Interviewer: A tyrosine on a helix stands out in this site on a MAG6450 family protein from Bacillota.

The target is: MAKKIRANTSINKDTGNKYSLSDIEAKLLGVNGSDDKAFVVLKHFDSSYQCFSEWKENELRDFSNFIKTINQMTWSEIYKSGGKSNKTGLGYTVHTNKEVLPNLKLIETISEDITFFELRVSKKARVHGFRVKSAFYLVWLDRGHKIYPM

The starting minibinder is: MLKVEVDEEGMTEKQKENIDTLLEFVEKVLKSLGLDASNYEAFVEPDEEDSIVAFVFDKNDSPVFFLYLDVNEPGKVLLLDPESNKMKEVKQ

This is the structural model for those sequences.
């Protein structure tokens, strides 16, 4: 029996892309990720490492400002704001060594080949996650920059 | 000619010594994609204590690819495709 395949189902299949998008996610994220403004998705948030309830008032305020900031930036602007060395930018820093991340089992369930990175919330606080199209999937809160220091 | 900006602040001497090697890889990747390097810009910075990164953008400031070089293994360069968010090793 031949399986019917719709013209756009390849976006939502695992056969050619290790990280699978639902039909709704595919529509929300659009086609061109780098020219679209970023936004935060908590679908894969891991509260067992750090939860928002552990953050102090000033840290939560910094997080709120971070959300407002990246919602107004394209990914091109996020990258050009500078990586690790630019203290005033978003500190985009790829995690080339995944072994230091808090939950390797969770990473494997998300995708074996997706790249994790951090963004700067404040002088000390970071968030860690990955990008799919325009979305930043936030996975870990890191109030003290302990996951991938340096 | 490829436009290059390098942020040497905070780089170790070993990182600085490998900037030219990283830029040679940038030129190689651009050529392999059939792209004229004169239409692109690379920003080079320190990354982690043993790595340097080149962020490559086109004339419209759209990201094209990022290259990561570990100074302890300078013949091994990782290419990140920022659109797919996938990484692979670049062969010499």

How do they meet?

Designer: That tyrosine, target Y79, lies against binder F57, P63, F66 and P82, while the binder's second strand reaches neighbouring target loops. Every structure and outcome here is computed, with nothing measured in a lab.

Interviewer: What does the binder mutant Y68L, with two further changes, do? In full it is Y68->L/P82->L/E83->D.

Designer: Y68 touches target V94. In a loop, P82 and E83 engage target R131, with E83 also bonding to target S34. The mutant is predicted to diminish binding. No reliable pose emerges, so the cause is unclear.

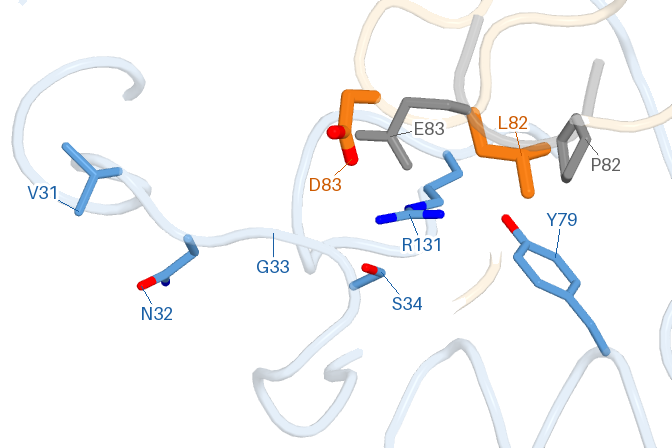
E83->D and P82->L near target S34, Y79 and R131, with old side chains gray, new ones orange and target residues blue. Throughout, dashed lines are the polar contacts of just the one model drawn; some don't hold up in repeat predictions, and the text doesn't count them.

Interviewer: And G10->D/E48->R?

Designer: Loop residue G10 has no steady contact; E48, on strand 2, meets target T96 and Y148. The pair is predicted to boost binding greatly and becomes the baseline, the design later mutants build on. R48 lies against target T93 and hydrogen-bonds to H95 and the V94 and Y148 backbones. Arginine's reach and multiple donors probably suit this stretch, though its effect isn't isolated.

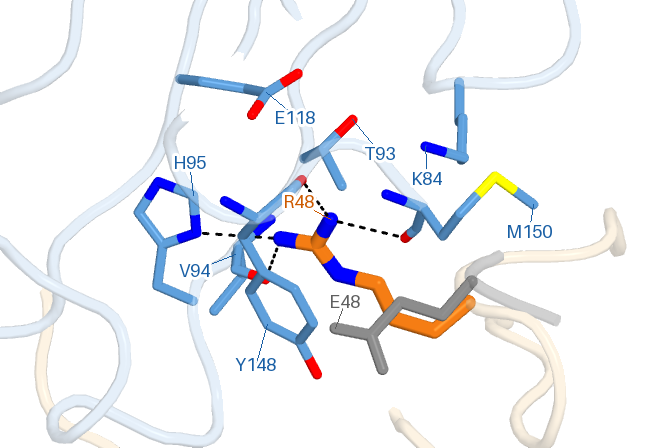
E48->R beside target T93, V94, H95 and Y148.

Interviewer: What about F43->I/E45->R/L67->V?

Designer: On strand 2, F43 touches target K80 and E45 bonds to target G83 and S85; L67 has no partner. This is predicted to be harmless, without a gain, so the baseline stays. I43 still touches target K80, while R45 switches to the target's Y79 and K80 backbones, perhaps an even trade.

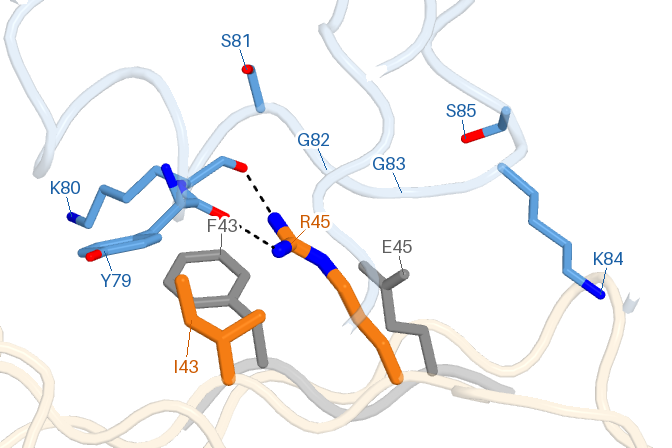
E45->R and F43->I near target Y79, K80 and G83.

Interviewer: F43->P/R48->K/L78->Q?

Designer: F43 rests on target K80, R48 holds its hydrogen-bond network, and L78 touches target T96. These mutations are predicted to be harmful. P43 loses contact, Q78 only grazes the target, and K48 lacks arginine's bonds, suggesting that positive charge alone is insufficient.

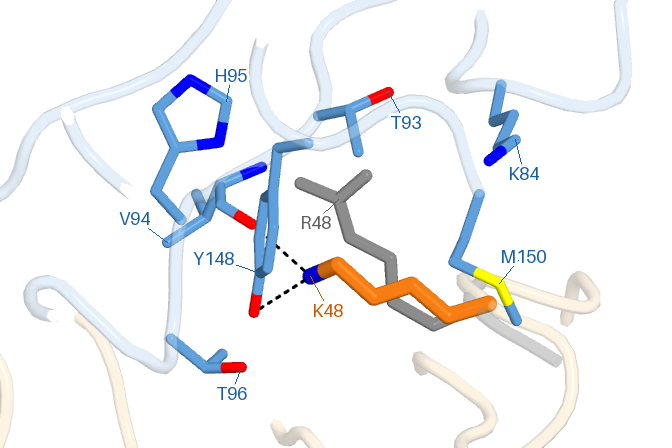
R48->K beside target V94, Y148 and M150.

Interviewer: How does E45->R/L78->H/S84->K fare?

Designer: E45 bonds to target G83 and S85, L78 meets target T96, and S84 has no partner. This is predicted to be helpful, and all three carry forward. R45 bonds to the target's Y79 and Y92 backbones, plausibly bridging helix and loop. H78 makes no steady contact, and binder K84 just brushes target K18.

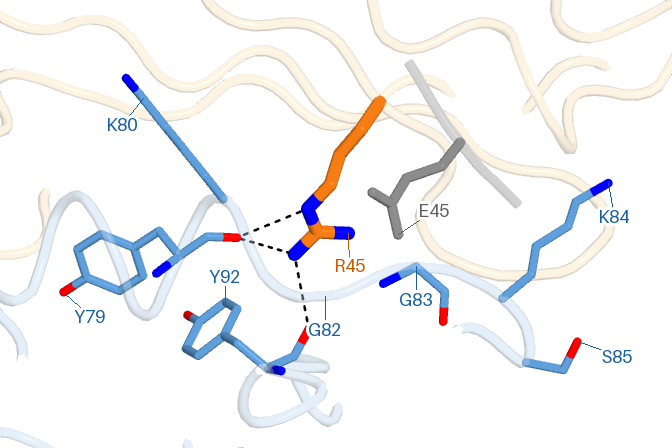
E45->R among target Y79, K80, G82 and Y92.

Interviewer: And F43->I/V90->I?

Designer: F43 leans on target K80; V90 is off the interface. The pair is predicted to diminish binding. I43 keeps that contact, but binder R45 loses its bond to target Y92, a possible indirect cost.

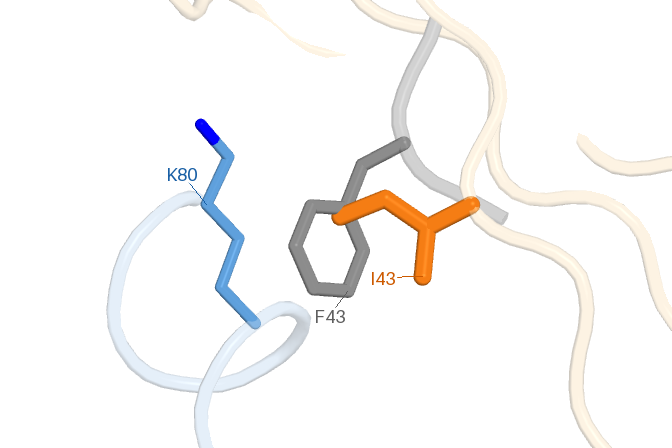
F43->I beside target K80.

Interviewer: What of P46->E/S62->R?

Designer: P46, on strand 2, grazes target G83, and loop residue S62 has no steady contact. This is predicted to be very harmful. E46 pairs its backbone with target K84, but the binder shifts and R45 loses both backbone bonds, which may outweigh that gain.

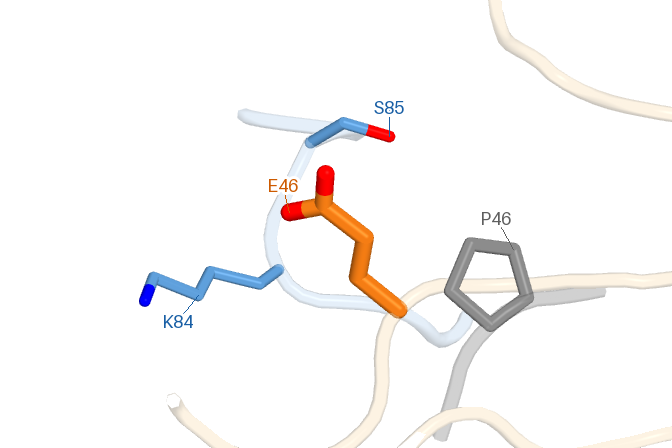
P46->E near target K84 and S85.

Interviewer: F43->E/F57->H/S62->R?

Designer: Both phenylalanines touch target K80, and F57 also covers target S76 and Y79; S62 is free. The mutant is predicted to diminish binding sharply. R62 forms a salt bridge with target D35, but E43 and H57 make only glancing contact. Lost nonpolar packing is a likely cost.

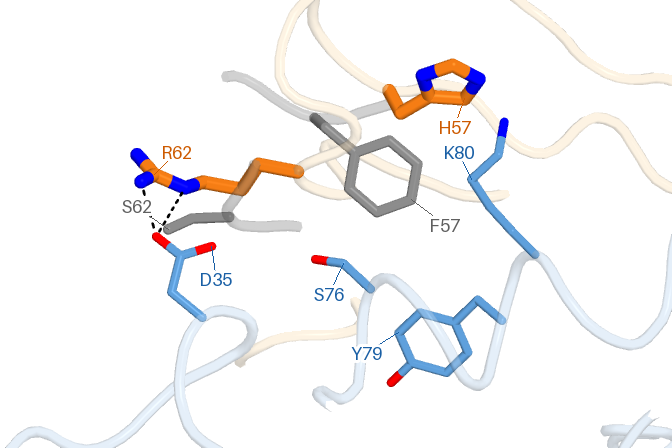
F57->H and S62->R near target D35, S76, Y79 and K80.

Interviewer: How about P46->E/F55->L/N60->K?

Designer: P46 grazes target G83, F55 on strand 3 meets target Y79 and Y92, and N60 is free. This is predicted to leave binding about level and isn't kept. E46 gains a salt bridge and backbone bond with target K84, perhaps offsetting leucine's lighter packing.

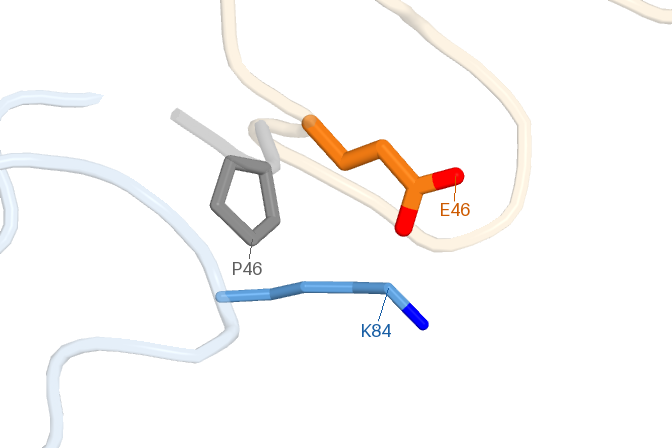
P46->E beside target K84.

Interviewer: And D61->Y/F66->N/E83->Q?

Designer: D61 bonds to target S76, F66 on strand 4 sits against target Y79, and E83 brushes target R131. These are predicted to be severely harmful. The binder docks differently, with Q83 reaching target G16 and I114. N66 leaves target Y79, so losing an aromatic anchor may contribute.

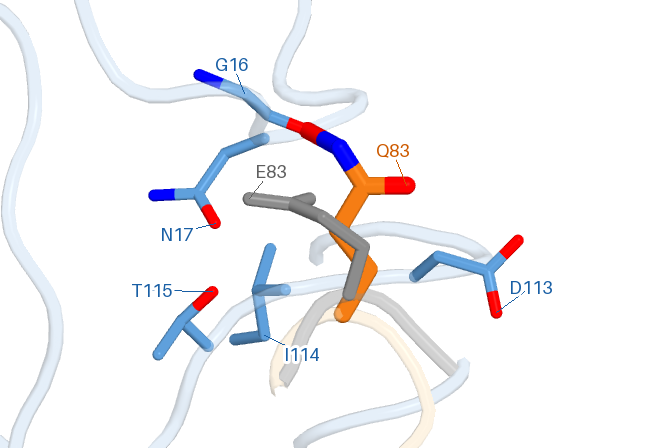
E83->Q near target G16 and I114, with the old binder overlaid on the new pose.

Interviewer: R45->S/R48->N/P63->Y?

Designer: Both arginines bond to target backbone, and P63 touches target Y79. This is predicted to diminish binding greatly. There is no dependable pose to inspect, but serine and asparagine may be too short to replace the arginines.

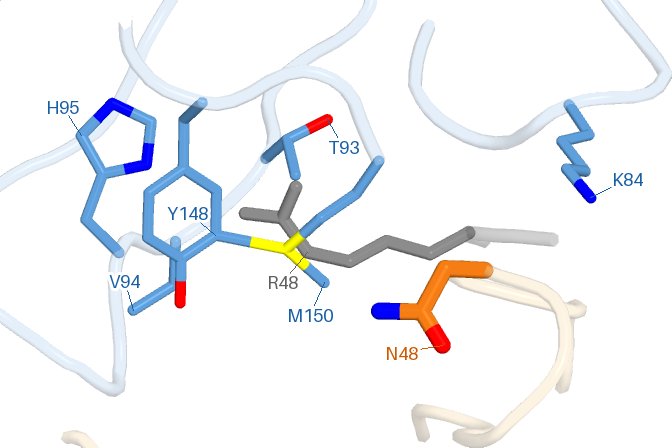
R48->N with target T93, V94, H95 and Y148.

Interviewer: What happens with D20->P/S32->E/P46->E?

Designer: D20 and S32 sit in the binder's helix, off the interface, and P46 grazes target G83. The trio is predicted to boost binding and becomes the baseline. E46 bonds to the target backbone at G83, K84 and S85, and to the S85 side chain. Binder D47 pairs backbones with target K84, and binder D10 reaches target N86. Glutamate seems to suit this loop, though its mixed outcomes suggest that accompanying mutations matter.

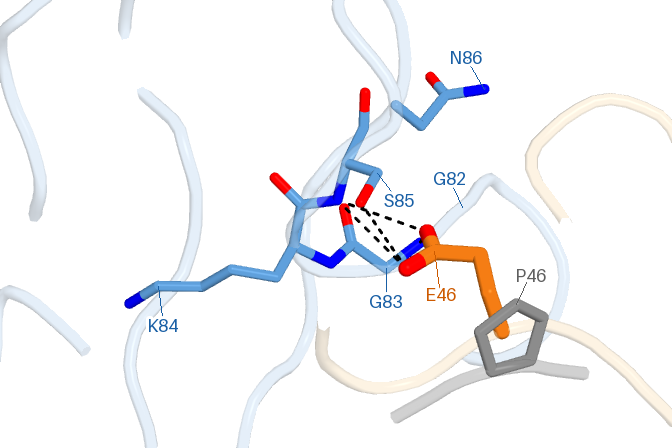
P46->E against target G83, K84, S85 and N86.

Interviewer: And E46->L/D61->Q/S62->Q?

Designer: E46 grips that loop, D61 bonds to target S76, and S62 now brushes target S34. This is predicted to be harmful. Q62 bonds to target S34 and D35, but L46 merely touches target G83. Leucine's side chain cannot hydrogen-bond, which probably loosens the grip.

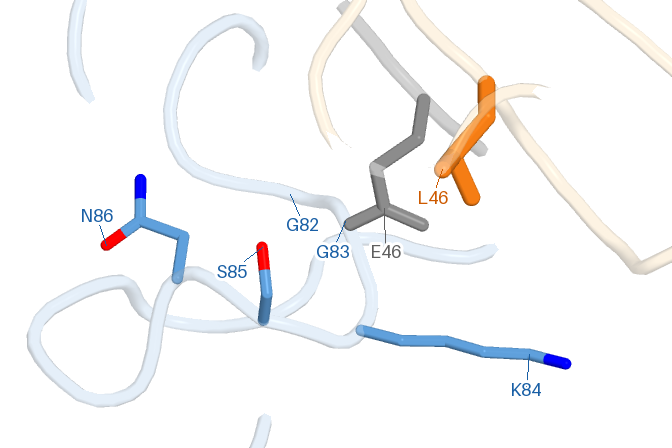
E46->L beside target G83, K84 and S85.

Interviewer: N18->F/D47->N/S62->R?

Designer: N18 is free, D47 pairs with target K84, and S62 skims target S34. The mutant is predicted to diminish binding steeply. N47 moves to the target's V94 backbone, R62 pairs with target D35, and binder D10 releases target N86. The new partners may draw the binder out of position.

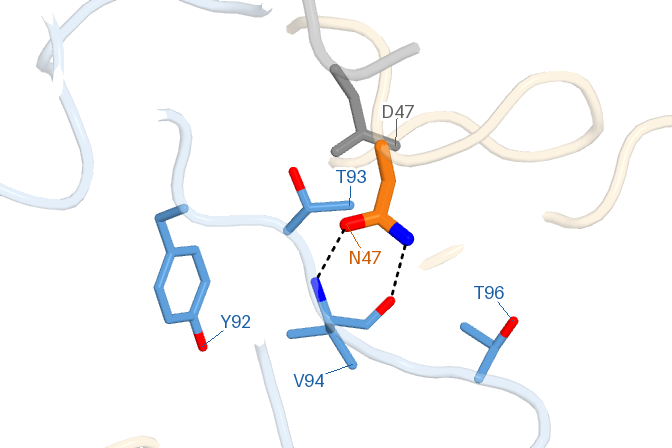
D47->N near target T93, V94 and T96.

Interviewer: What about F66->M/N85->R?

Designer: F66 touches target Y79 and Y92; N85, on strand 6, meets target I114 and T115. This is predicted to be very harmful. M66 keeps only target Y92, and R85 lands beside target K98. Reduced packing and charge repulsion are both plausible causes.

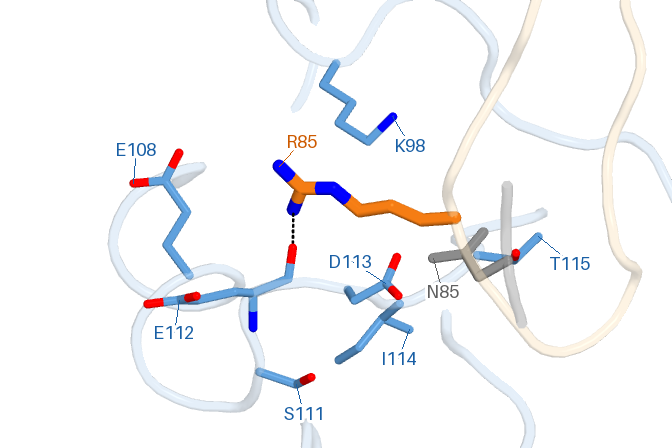
N85->R near target K98, I114 and T115.

Interviewer: M1->G/D47->N/S62->R?

Designer: M1 is free, while D47 and S62 meet target K84 and S34. The set is predicted to diminish binding greatly. N47 and R62 again find target V94 and D35, and binder R45 loses target Y79, suggesting another costly shift.

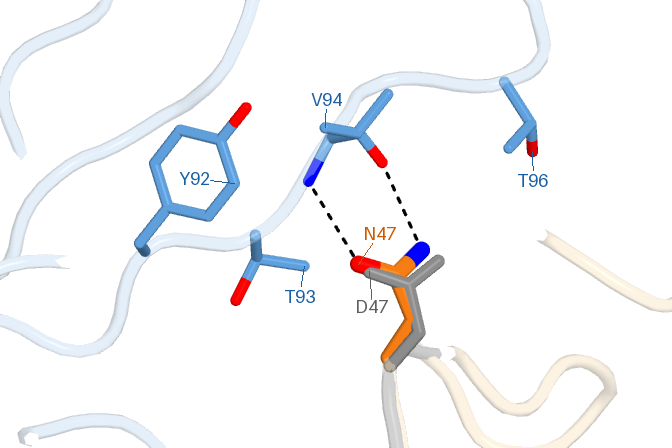
D47->N near target Y92 and V94, with the old binder overlaid on the new pose.

Interviewer: And D47->N/F55->L/S62->R?

Designer: D47 and S62 start as before, with F55 against target Y79 and Y92. This is predicted to be harmless, and the baseline stands. N47 and R62 take the same new partners, while L55 only skims target Y79. Binder D7 and E9 gain target S85, which might compensate, but the contacts don't settle it.

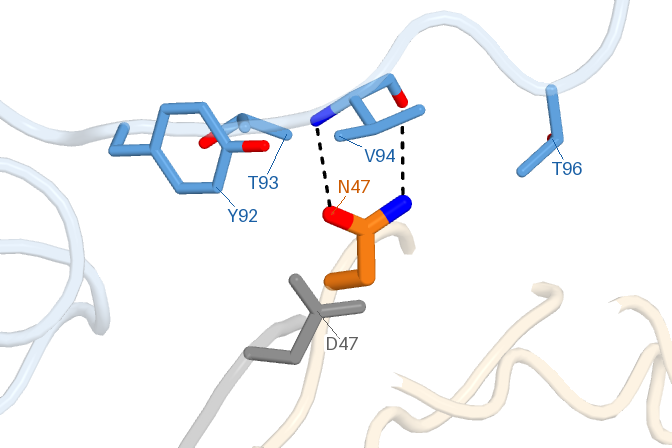
D47->N beside target Y92, T93 and V94.

Interviewer: How does D47->N/S62->R do?

Designer: Starting from the same contacts with target K84 and S34, the pair is predicted to be strongly harmful. The switch to target V94 and D35 recurs, and binder E46 loses its bond to target G83. Only F55->L separates this from the previous mutant, so leucine offsets the damage, perhaps by accommodating the shifted pose.

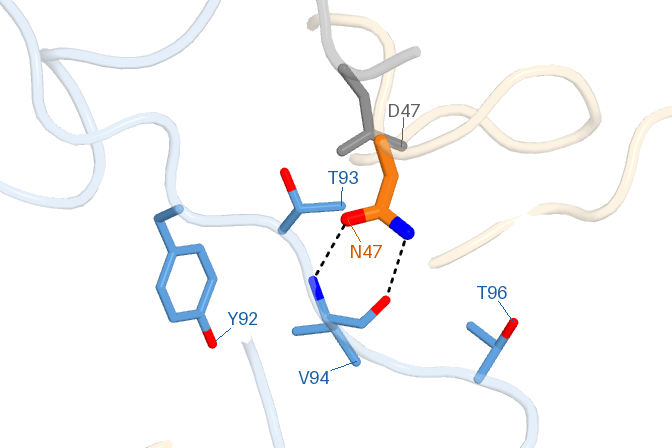
D47->N with target Y92, V94 and T96.

Interviewer: Which design comes out best overall?

Designer: The one carrying G10->D/D20->P/S32->E/E45->R/P46->E/E48->R/L78->H/S84->K. It is predicted to bind far better than the start, with a confidently modelled interface.

Its sequence is: MLKVEVDEEDMTEKQKENIPTLLEFVEKVLKELGLDASNYEAFVREDREDSIVAFVFDKNDSPVFFLYLDVNEPGKVHLLDPEKNKMKEVKQ

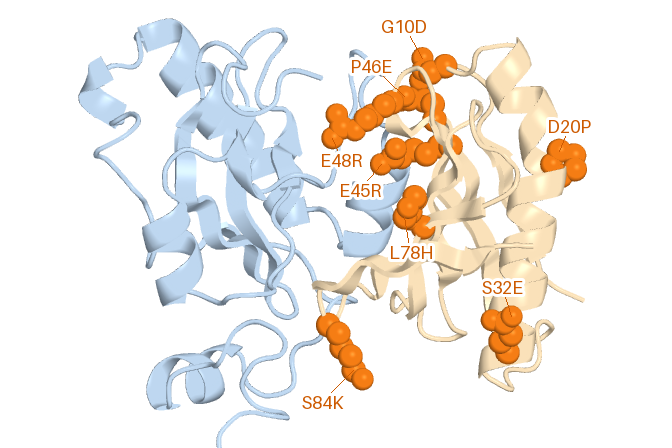
The whole final complex, with the target pale blue, the binder pale orange and side chains that differ from the start as orange spheres.

Interviewer: So what does this target want from a binder?

Designer: The predictions favor a polar strand that bonds to exposed target backbone: arginine at binder 45 for target Y79 and Y92, glutamate at 46 for target G83 to S85, aspartate retained at 47, and arginine at 48 for target V94 and M150. Alongside it, they favor binder F55, F57, P63 and F66 around target Y79, and binder F43 on target K80, although position 55 can tolerate leucine. At the edges, binder D10, D61, E83 and N85 meet target N86, S76, R131 and T115 respectively.

They disfavor mutants that shorten the arginines, put polar residues in the aromatic patch, place positive charge near target K98, or combine N47 and R62 while keeping F55. Because the mutations come in groups, most single-position preferences remain inferences.